# Shaping a minibinder against a fish IFIT1-like protein

The target is interferon-induced protein with tetratricopeptide repeats 1-like from Otophysi, the group of fishes that includes carps and catfishes. The sequence used here may be a single domain of the protein. The binding site is a mostly helical patch near the C-terminal end of that sequence, and the design facing it is a 94-residue minibinder.

Target sequence: MSEMSSIQDSLQSKLDQLECHFTWDIKKDDLVLTNILNRLEEQVKLGLGMEQGVARTHCSLGYVKFLLGRKEEALTHLLKSKTLIKENLGVNSDKTLIVTYGNFAWINYHMKNYTECESYLMKLQKINETFSIEPSSVPEVLGEKGWVIISQSDCPDI

Starting binder: DVRRLLRVMERLFKEAGSGEFDELAEKVARAIMKVFEEDDGESDEELYDRVYRAVRDVFEEDKDEFDPDPFEDFLDLVFGLIWYLVKIYRFLKQ

This is the structural model for those sequences.
């Protein structure tokens, strides 16, 4: 096994433990993704949704655009999500950033930006250590998961 | 549809309890769904309060069946989710 393959296996193991859109195992085809994209863009335009709704919607947009092959737009949305969360919550932003950082780590991994992937994994590890929590035990994370399942997994909604 | 919300709540609560509280998770989800089905246009805060009380009553009924520390951890996580669930429910009703 090459050193590159061993490094990729180590990163994959850490990435599989994250709570974010990539690990919530929601299968979508391109038609469903386009419908979801349109709804998410409407939510941003109208300012609809839950607490931190615009920032959370940008996080979902990053994931959906990545699945559609729009990798640079995906990173731009994740950056917007991060910026909005930090501006709105300041020192209390860490728990709300967990999903956004997870999506950053996964997207950078897929783009072979392993240094950036590791940077986000270390940010997530520091959050877990600071609060002595697992991501699956954070209401902000489980709440977003519930929102994503309800709003983005409805295939017959044409 | 609102019926999907029951299944999602059961999934979230079972994950919150790490599989150790599956029956209680189902009880809590059904108690919340009963409150949502009786909703008649009250404010989000009023609905939150009714959901809170229903969840509290379920936990009080069963608290002696479990070890206190894991039970308290699960309870805290469920209570932390209530506001999110109220907002999801309101979105579905629009």
């Amino acid at each position: 096994m090459s050193e590159m393959s061993s490094i990729q296996d180590s990163l994959q193991s850490k990435l599989d433990q994250l709570e974010c859109h990539f690990t919530w195992d929601i299968k979508k085809d391109d038609l469903v993704l386009t419908n979801i994209l349109n709804r998410l863009e409407e939510q941003v335009k109208l300012g609809l949704g839950m607490e931190q709704g615009v920032a959370r919607t940008h996080c979902s947009l990053g994931y959906v655009k990545f699945l559609l092959g729009r990798k640079e737009e995906a990173l731009t949305h994740l950056l917007k999500s991060k910026t909005l969360i930090k501006e709105n919550l300041g020192v209390n932003s860490d728990k709300t950033l967990i999903v956004t950082y997870g999506n950053f780590a996964w997207i950078n991994y897929h783009m072979k930006n392993y240094t950036e992937c590791e940077s986000y994994l270390m940010k997530l590890q520091k959050i877990n250590e600071t609060f002595s929590i697992e991501p699956s035990s954070v209401p902000e994370v489980l709440g977003e998961k519930g929102w994503v399942i309800i709003s983005q997994s409805d295939c017959p909604d044409i | 549809d609102v019926r999907r919300l029951l299944r999602v709540m059961e999934r979230l609560f079972k994950e919150a309890g790490s599989g150790e509280f599956d029956e209680l998770a189902e009880k809590v989800a059904r108690a919340i769904m009963k409150v949502f089905e009786e909703d008649d246009g009250e404010s989000d805060e009023e609905l939150y309060d009714r959901v809170y009380r229903a969840v509290r009553d379920v936990f009080e009924e069963d608290k002696d069946e479990f070890d206190p520390d894991p039970f308290e951890d699960f309870l805290d996580l469920v209570f932390g989710l209530i506001w999110y669930l109220v907002k999801i429910y309101r979105f579905l009703k629009q």

All structures and binding effects here are computed predictions, with no experimental measurements behind them.

The heart of the site runs from target S136 to S153, with M50 and R56 alongside. It includes two glycines, G143 and G146, which leave room for binder side chains to come close to the target's backbone. From the binder's first helix, R4 hydrogen-bonds to the target, V8 and L12 make nonpolar contacts, and E15 forms a salt bridge with target K145. The fourth helix contributes L77, L81, Y84, K87, I88, F91 and L92.

Each round mutates the binder and compares the result with the template, meaning the best design so far.

## Round 1: Y84T

Y84T leaves predicted affinity about the same. In the binder's fourth helix, Y84 hydrogen-bonds to target R56 and lies against E140 and G143. The much shorter threonine keeps only the G143 contact, which suggests that the ring and its hydrogen bond add little on balance. The starting design remains the template.

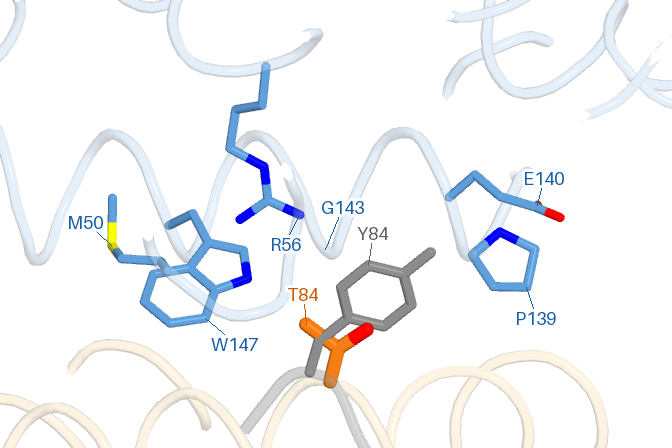
Y84T near target R56, E140 and G143, with the old side chain in gray, the new one in orange and target residues in blue. Only one of the repeated predictions is pictured each time, with dashes for its possible hydrogen bonds; the discussion ignores those that don't recur across predictions.

## Round 2: I88M

I88M is expected to enhance affinity. Isoleucine at this fourth-helix position touches target W147 and I150, whereas methionine reaches G143, G146 and W147. Elsewhere, binder F91 gains a contact with I150, and binder L12 loses one with K145.

Methionine is longer, unbranched and flexible, so it plausibly settles into the space over the two glycines that isoleucine leaves open. The I88M design becomes the template.

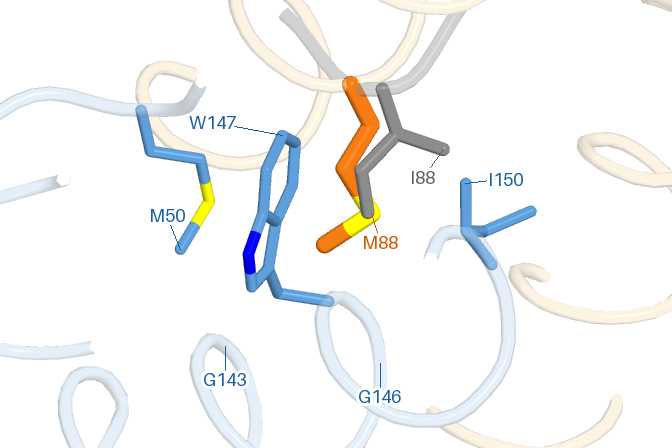
I88M with target G143, G146, W147 and I150.

## Round 3: L12R

With L12R, computed binding goes down sharply. In the template, L12 extends from the first helix to target L142 and G146. The arginine variant cannot be placed reliably on the target, so its contacts are unknown. A long, charged side chain probably suits this nonpolar spot poorly, especially with target K145 nearby. L12 stays.

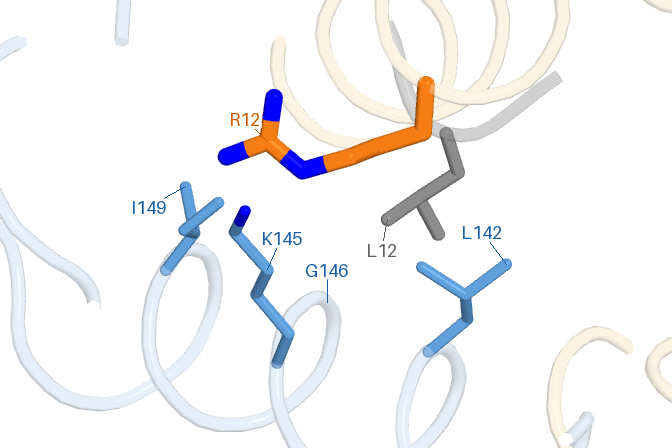
L12R, overlaid on the template's pose, with target L142, K145, G146 and I149.

## Round 4: G80I

Predicted affinity is much lower with G80I. G80, in the fourth helix, only grazes target P139, and isoleucine makes a fuller contact with it. Nonpolar contact with a proline ring is often favorable, but here the likely problem is space: a bulky side chain could hold the helix away from the target. The mutation is dropped.

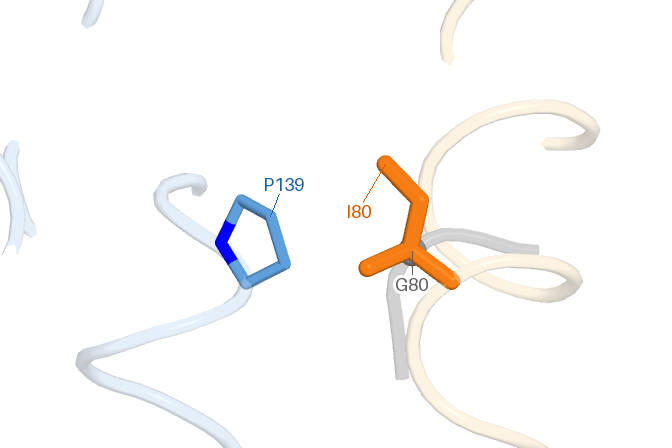
G80I beside target P139.

## Round 5: G80V

G80V is predicted to weaken binding greatly. Valine also presses against target P139 where glycine hardly reaches it, and binder M88 loses its contact with G143. That loss, two helical turns away, fits the idea that a branched residue at position 80 disturbs how the helix sits. The template keeps its glycine.

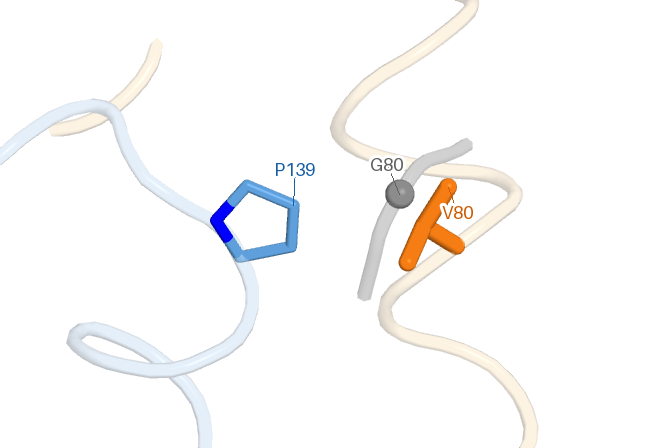
G80V next to target P139.

## Round 6: M88Y

Computed binding holds roughly steady with M88Y. Tyrosine retains methionine's contacts with target G143, G146 and W147, adds M50 and I150, and hydrogen-bonds to the backbone of G143 and W147. The contacts do not explain why this richer set brings no gain. Both side chains cover the two glycines, which may be what matters most here. M88 is retained.

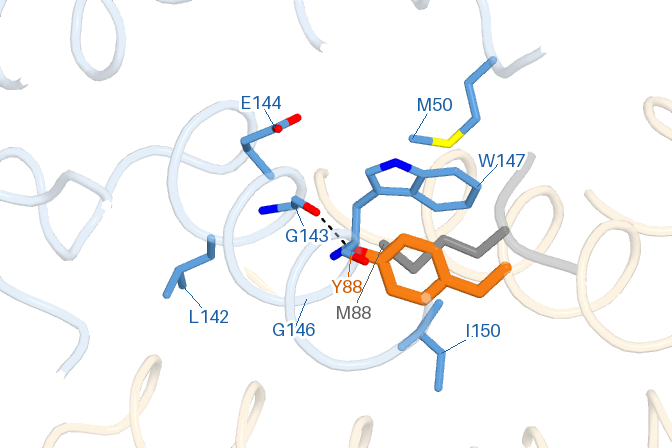
M88Y among target M50, G143, G146, W147 and I150.

## Round 7: V8I

V8I is expected to reduce affinity. In the template's first helix, V8 rests against target I150, and isoleucine touches both I149 and I150. The chemistry is still nonpolar, so the likelier cause is a snug fit in which even one more carbon crowds the interface. Valine stays.

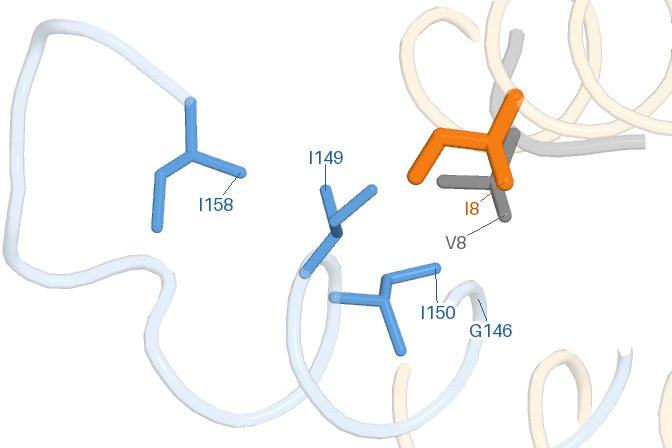
V8I with target I149 and I150.

## Round 8: Y84K

Y84K lowers predicted affinity by a wide margin. In the current template, Y84 touches target M50, P139, E140 and G143 and hydrogen-bonds to R56. Lysine keeps only G143, while binder L12 regains its contact with K145.

Threonine was left with the same contact at no apparent cost, albeit on the earlier template, so losing the ring seems an incomplete explanation. The positive charge may be unwelcome near target R56, particularly as lysine forms no salt bridge with E140. The template is unchanged.

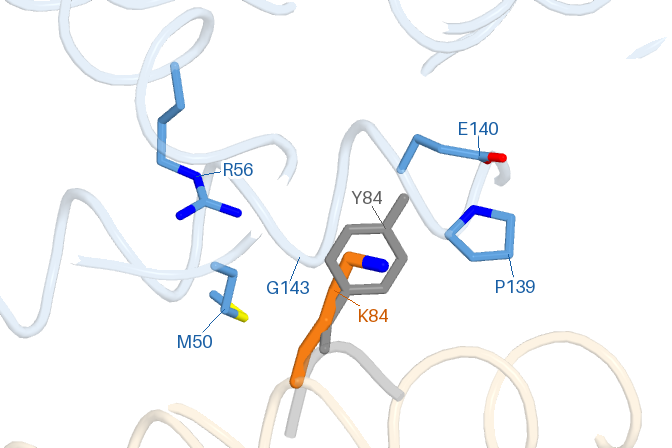
Y84K near target M50, R56, P139, E140 and G143.

## Round 9: V8M

Computed binding falls steeply with V8M. Methionine gives up valine's contact with target I150 and meets G146 and I149 instead. Binder L12 picks up K145, but R4 loses a hydrogen bond to the backbone of I149, and F91 loses its contacts with I150 and S151.

The longer side chain appears to unsettle this end of the interface across both binder helices. Together with V8I, this points to a size limit at position 8, and V8 is kept.

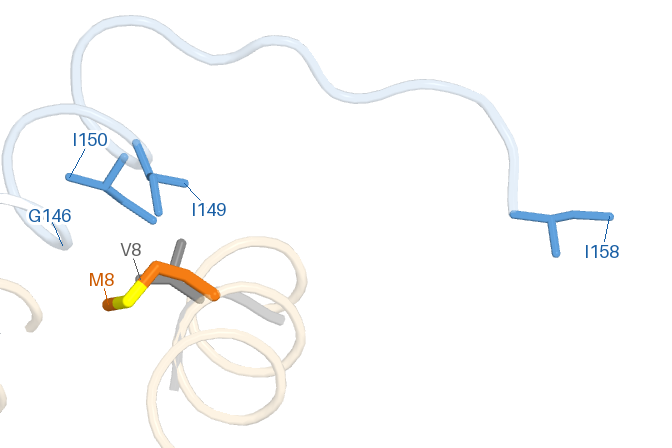
V8M with target G146, I149 and I150.

## Round 10: L5S

L5S is predicted to weaken binding severely. L5, early in the first helix, only brushes target I150, yet the serine variant has no dependable modelled position on the target. So slight a contact does not account for the result. Leucine may support the binder's own fold, a job for which small, polar serine is poorly suited. L5 remains.

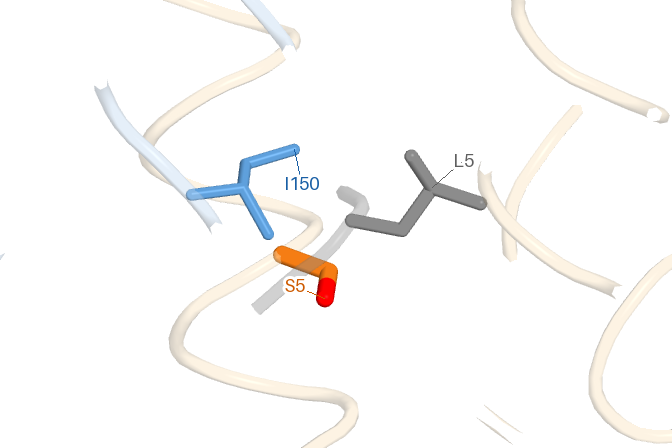
L5S near target I150.

## Round 11: L12V

Predicted affinity is far lower with L12V. Leucine contacts target L142 and G146, and with valine the model no longer settles on a trustworthy complex. Valine is nonpolar too, but it is shorter and branches next to the backbone. Since arginine also fares badly, the position seems to need leucine's shape and reach as well as its hydrophobicity. The mutation is set aside.

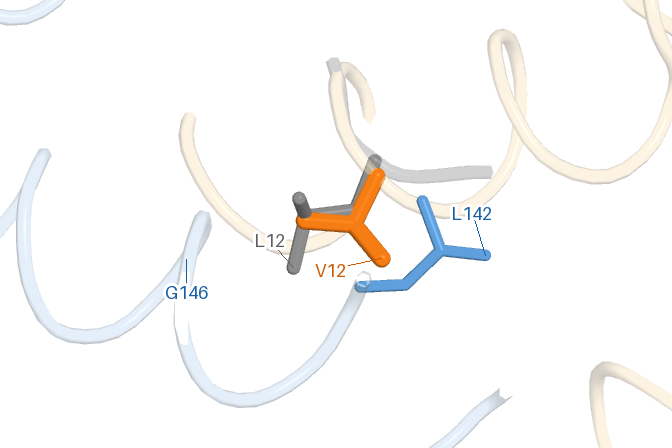
L12V with target L142 and G146.

## Round 12: G80A

G80A makes little difference to computed binding. Alanine turns glycine's marginal touch on target P139 into a proper contact, as valine and isoleucine do, but without their penalty. The gap apparently has room for a methyl group and little more. With no gain, the template keeps G80.

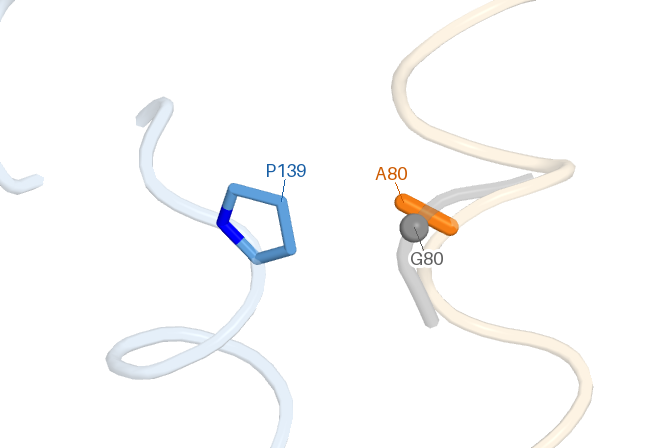
G80A beside target P139.

## Round 13: L77Q

With L77Q, predicted affinity is essentially unchanged. L77, in the fourth helix, lies against target S137, V138, P139 and L142, while glutamine touches only S137. That a polar residue can give up this packing so cheaply suggests the position does not depend on hydrophobic contact. L77 stays in the template.

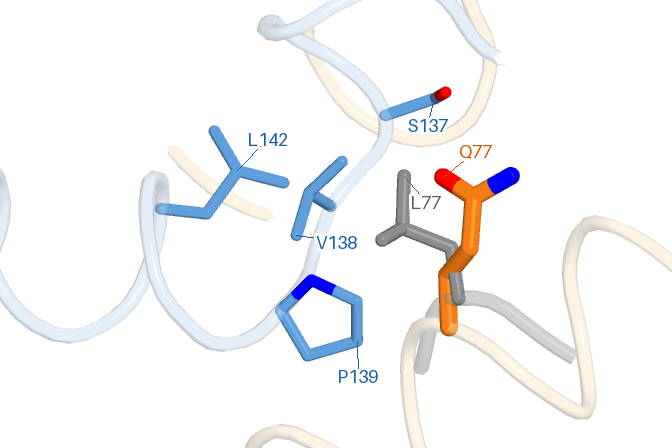
L77Q with target S137, V138, P139 and L142.

## Round 14: L77F

L77F is expected to reduce affinity drastically. Where leucine fits against target S137, V138, P139 and L142, the phenylalanine variant yields no reliable placement, so there are no new contacts to compare. A large, rigid ring may be too much for a space that accepts leucine and flexible glutamine. It is not carried forward.

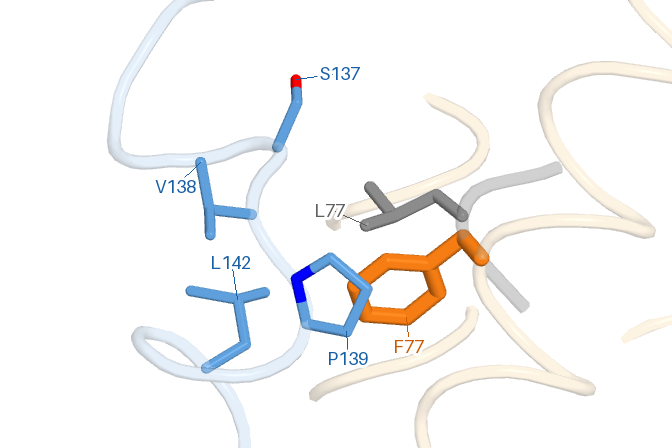
L77F near target S137, V138, P139 and L142.

## Round 15: L77N

Computed binding goes up with L77N. Asparagine lets go of leucine's contacts with target V138 and L142, keeps P139, and hydrogen-bonds to the backbone of S137. Other binder residues engage too: the backbone of E15 and the loop residue S18 both hydrogen-bond to S137, and E15 now touches L142.

Glutamine carries the same amide but makes no such bond, so asparagine's shorter reach probably puts the group in the right place and lets neighboring parts of the binder close in. This design, carrying I88M/L77N, becomes the template.

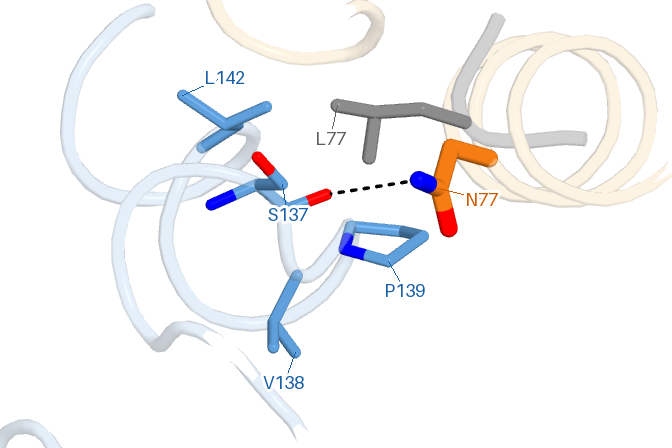
L77N with target S137, V138, P139 and L142.

## Round 16: F91R

F91R is predicted to weaken binding. Near the end of the fourth helix, F91 covers target W147, I150 and S151. Arginine keeps only W147 and brings its positive charge close to target R39, while binder L5 loses its contact with I150. Reduced packing and charge repulsion could both contribute. F91 is retained.

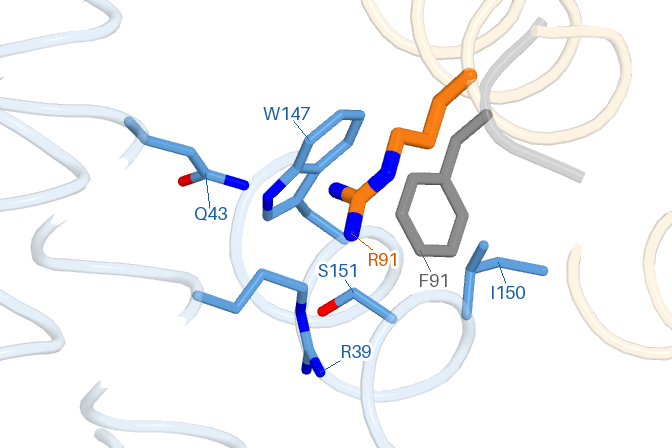
F91R with target R39, W147, I150 and S151.

## Round 17: F91Y

Predicted affinity stays about level with F91Y. Tyrosine touches target W147, I150 and S151, just as phenylalanine does, and its hydroxyl makes no new hydrogen bond to the target. The shared aromatic ring seems to do the work. The template is unchanged.

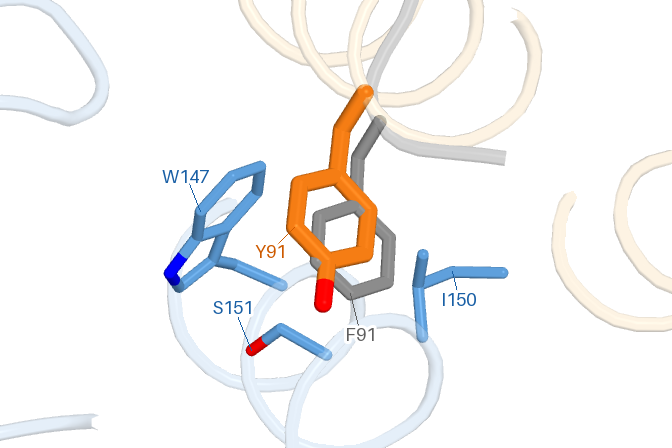
F91Y with target W147, I150 and S151.

## The final design

The best design overall carries I88M/L77N. Its predicted affinity is much higher than that of the starting binder, and its interface is modelled with confidence.

Final binder: DVRRLLRVMERLFKEAGSGEFDELAEKVARAIMKVFEEDDGESDEELYDRVYRAVRDVFEEDKDEFDPDPFEDFLDNVFGLIWYLVKMYRFLKQ

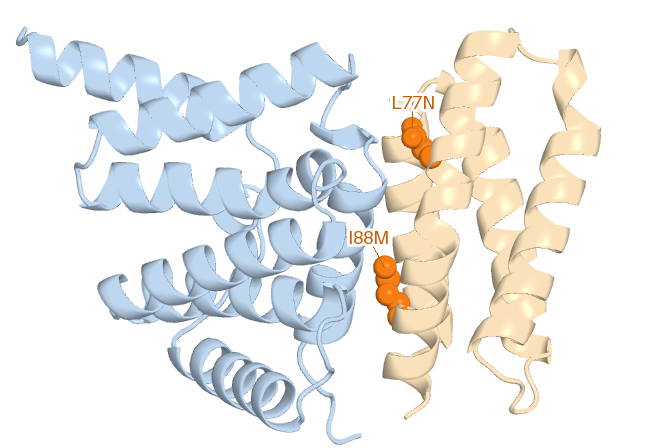
The whole final complex, with the target in pale blue, the binder in pale orange and the side chains that differ from the start as orange spheres.

## What this target wants from a binder

The predictions favor a closely fitted nonpolar center with hydrogen bonds at either end. In the center, binder L12 meets target L142 and G146, and L81 meets P139 and L142. Position 88 does best with a side chain that spans target G143 and G146, either methionine or tyrosine. Binder L5, V8, M88, F91 and L92 gather around target I150, with leucine preferred at 5, valine at 8 and an aromatic ring at 91.

At one end, a short amide at binder position 77 is favored, joining E15 and S18 in hydrogen bonds to target S137. At the other, binder R4 bonds to target S153 and the backbone of I150, and along the side E15 pairs with target K145. R4, E15, S18, L81 and L92 are never mutated, so their roles rest on modelled contacts alone. Y84 touches only target G143 in the final model, and threonine is tolerated there in the starting design.

The predictions argue against bulk where the fit looks tight: valine or isoleucine at binder position 80, where glycine or alanine suits, isoleucine or methionine at 8, and phenylalanine at 77. They also disfavor shrinking the leucines at 5 and 12, and placing a positive charge at 12, 84 or 91, each of which lies near a basic target residue. Extra contacts alone do not raise predicted affinity at this site, where the size and shape of each side chain appear to count for more.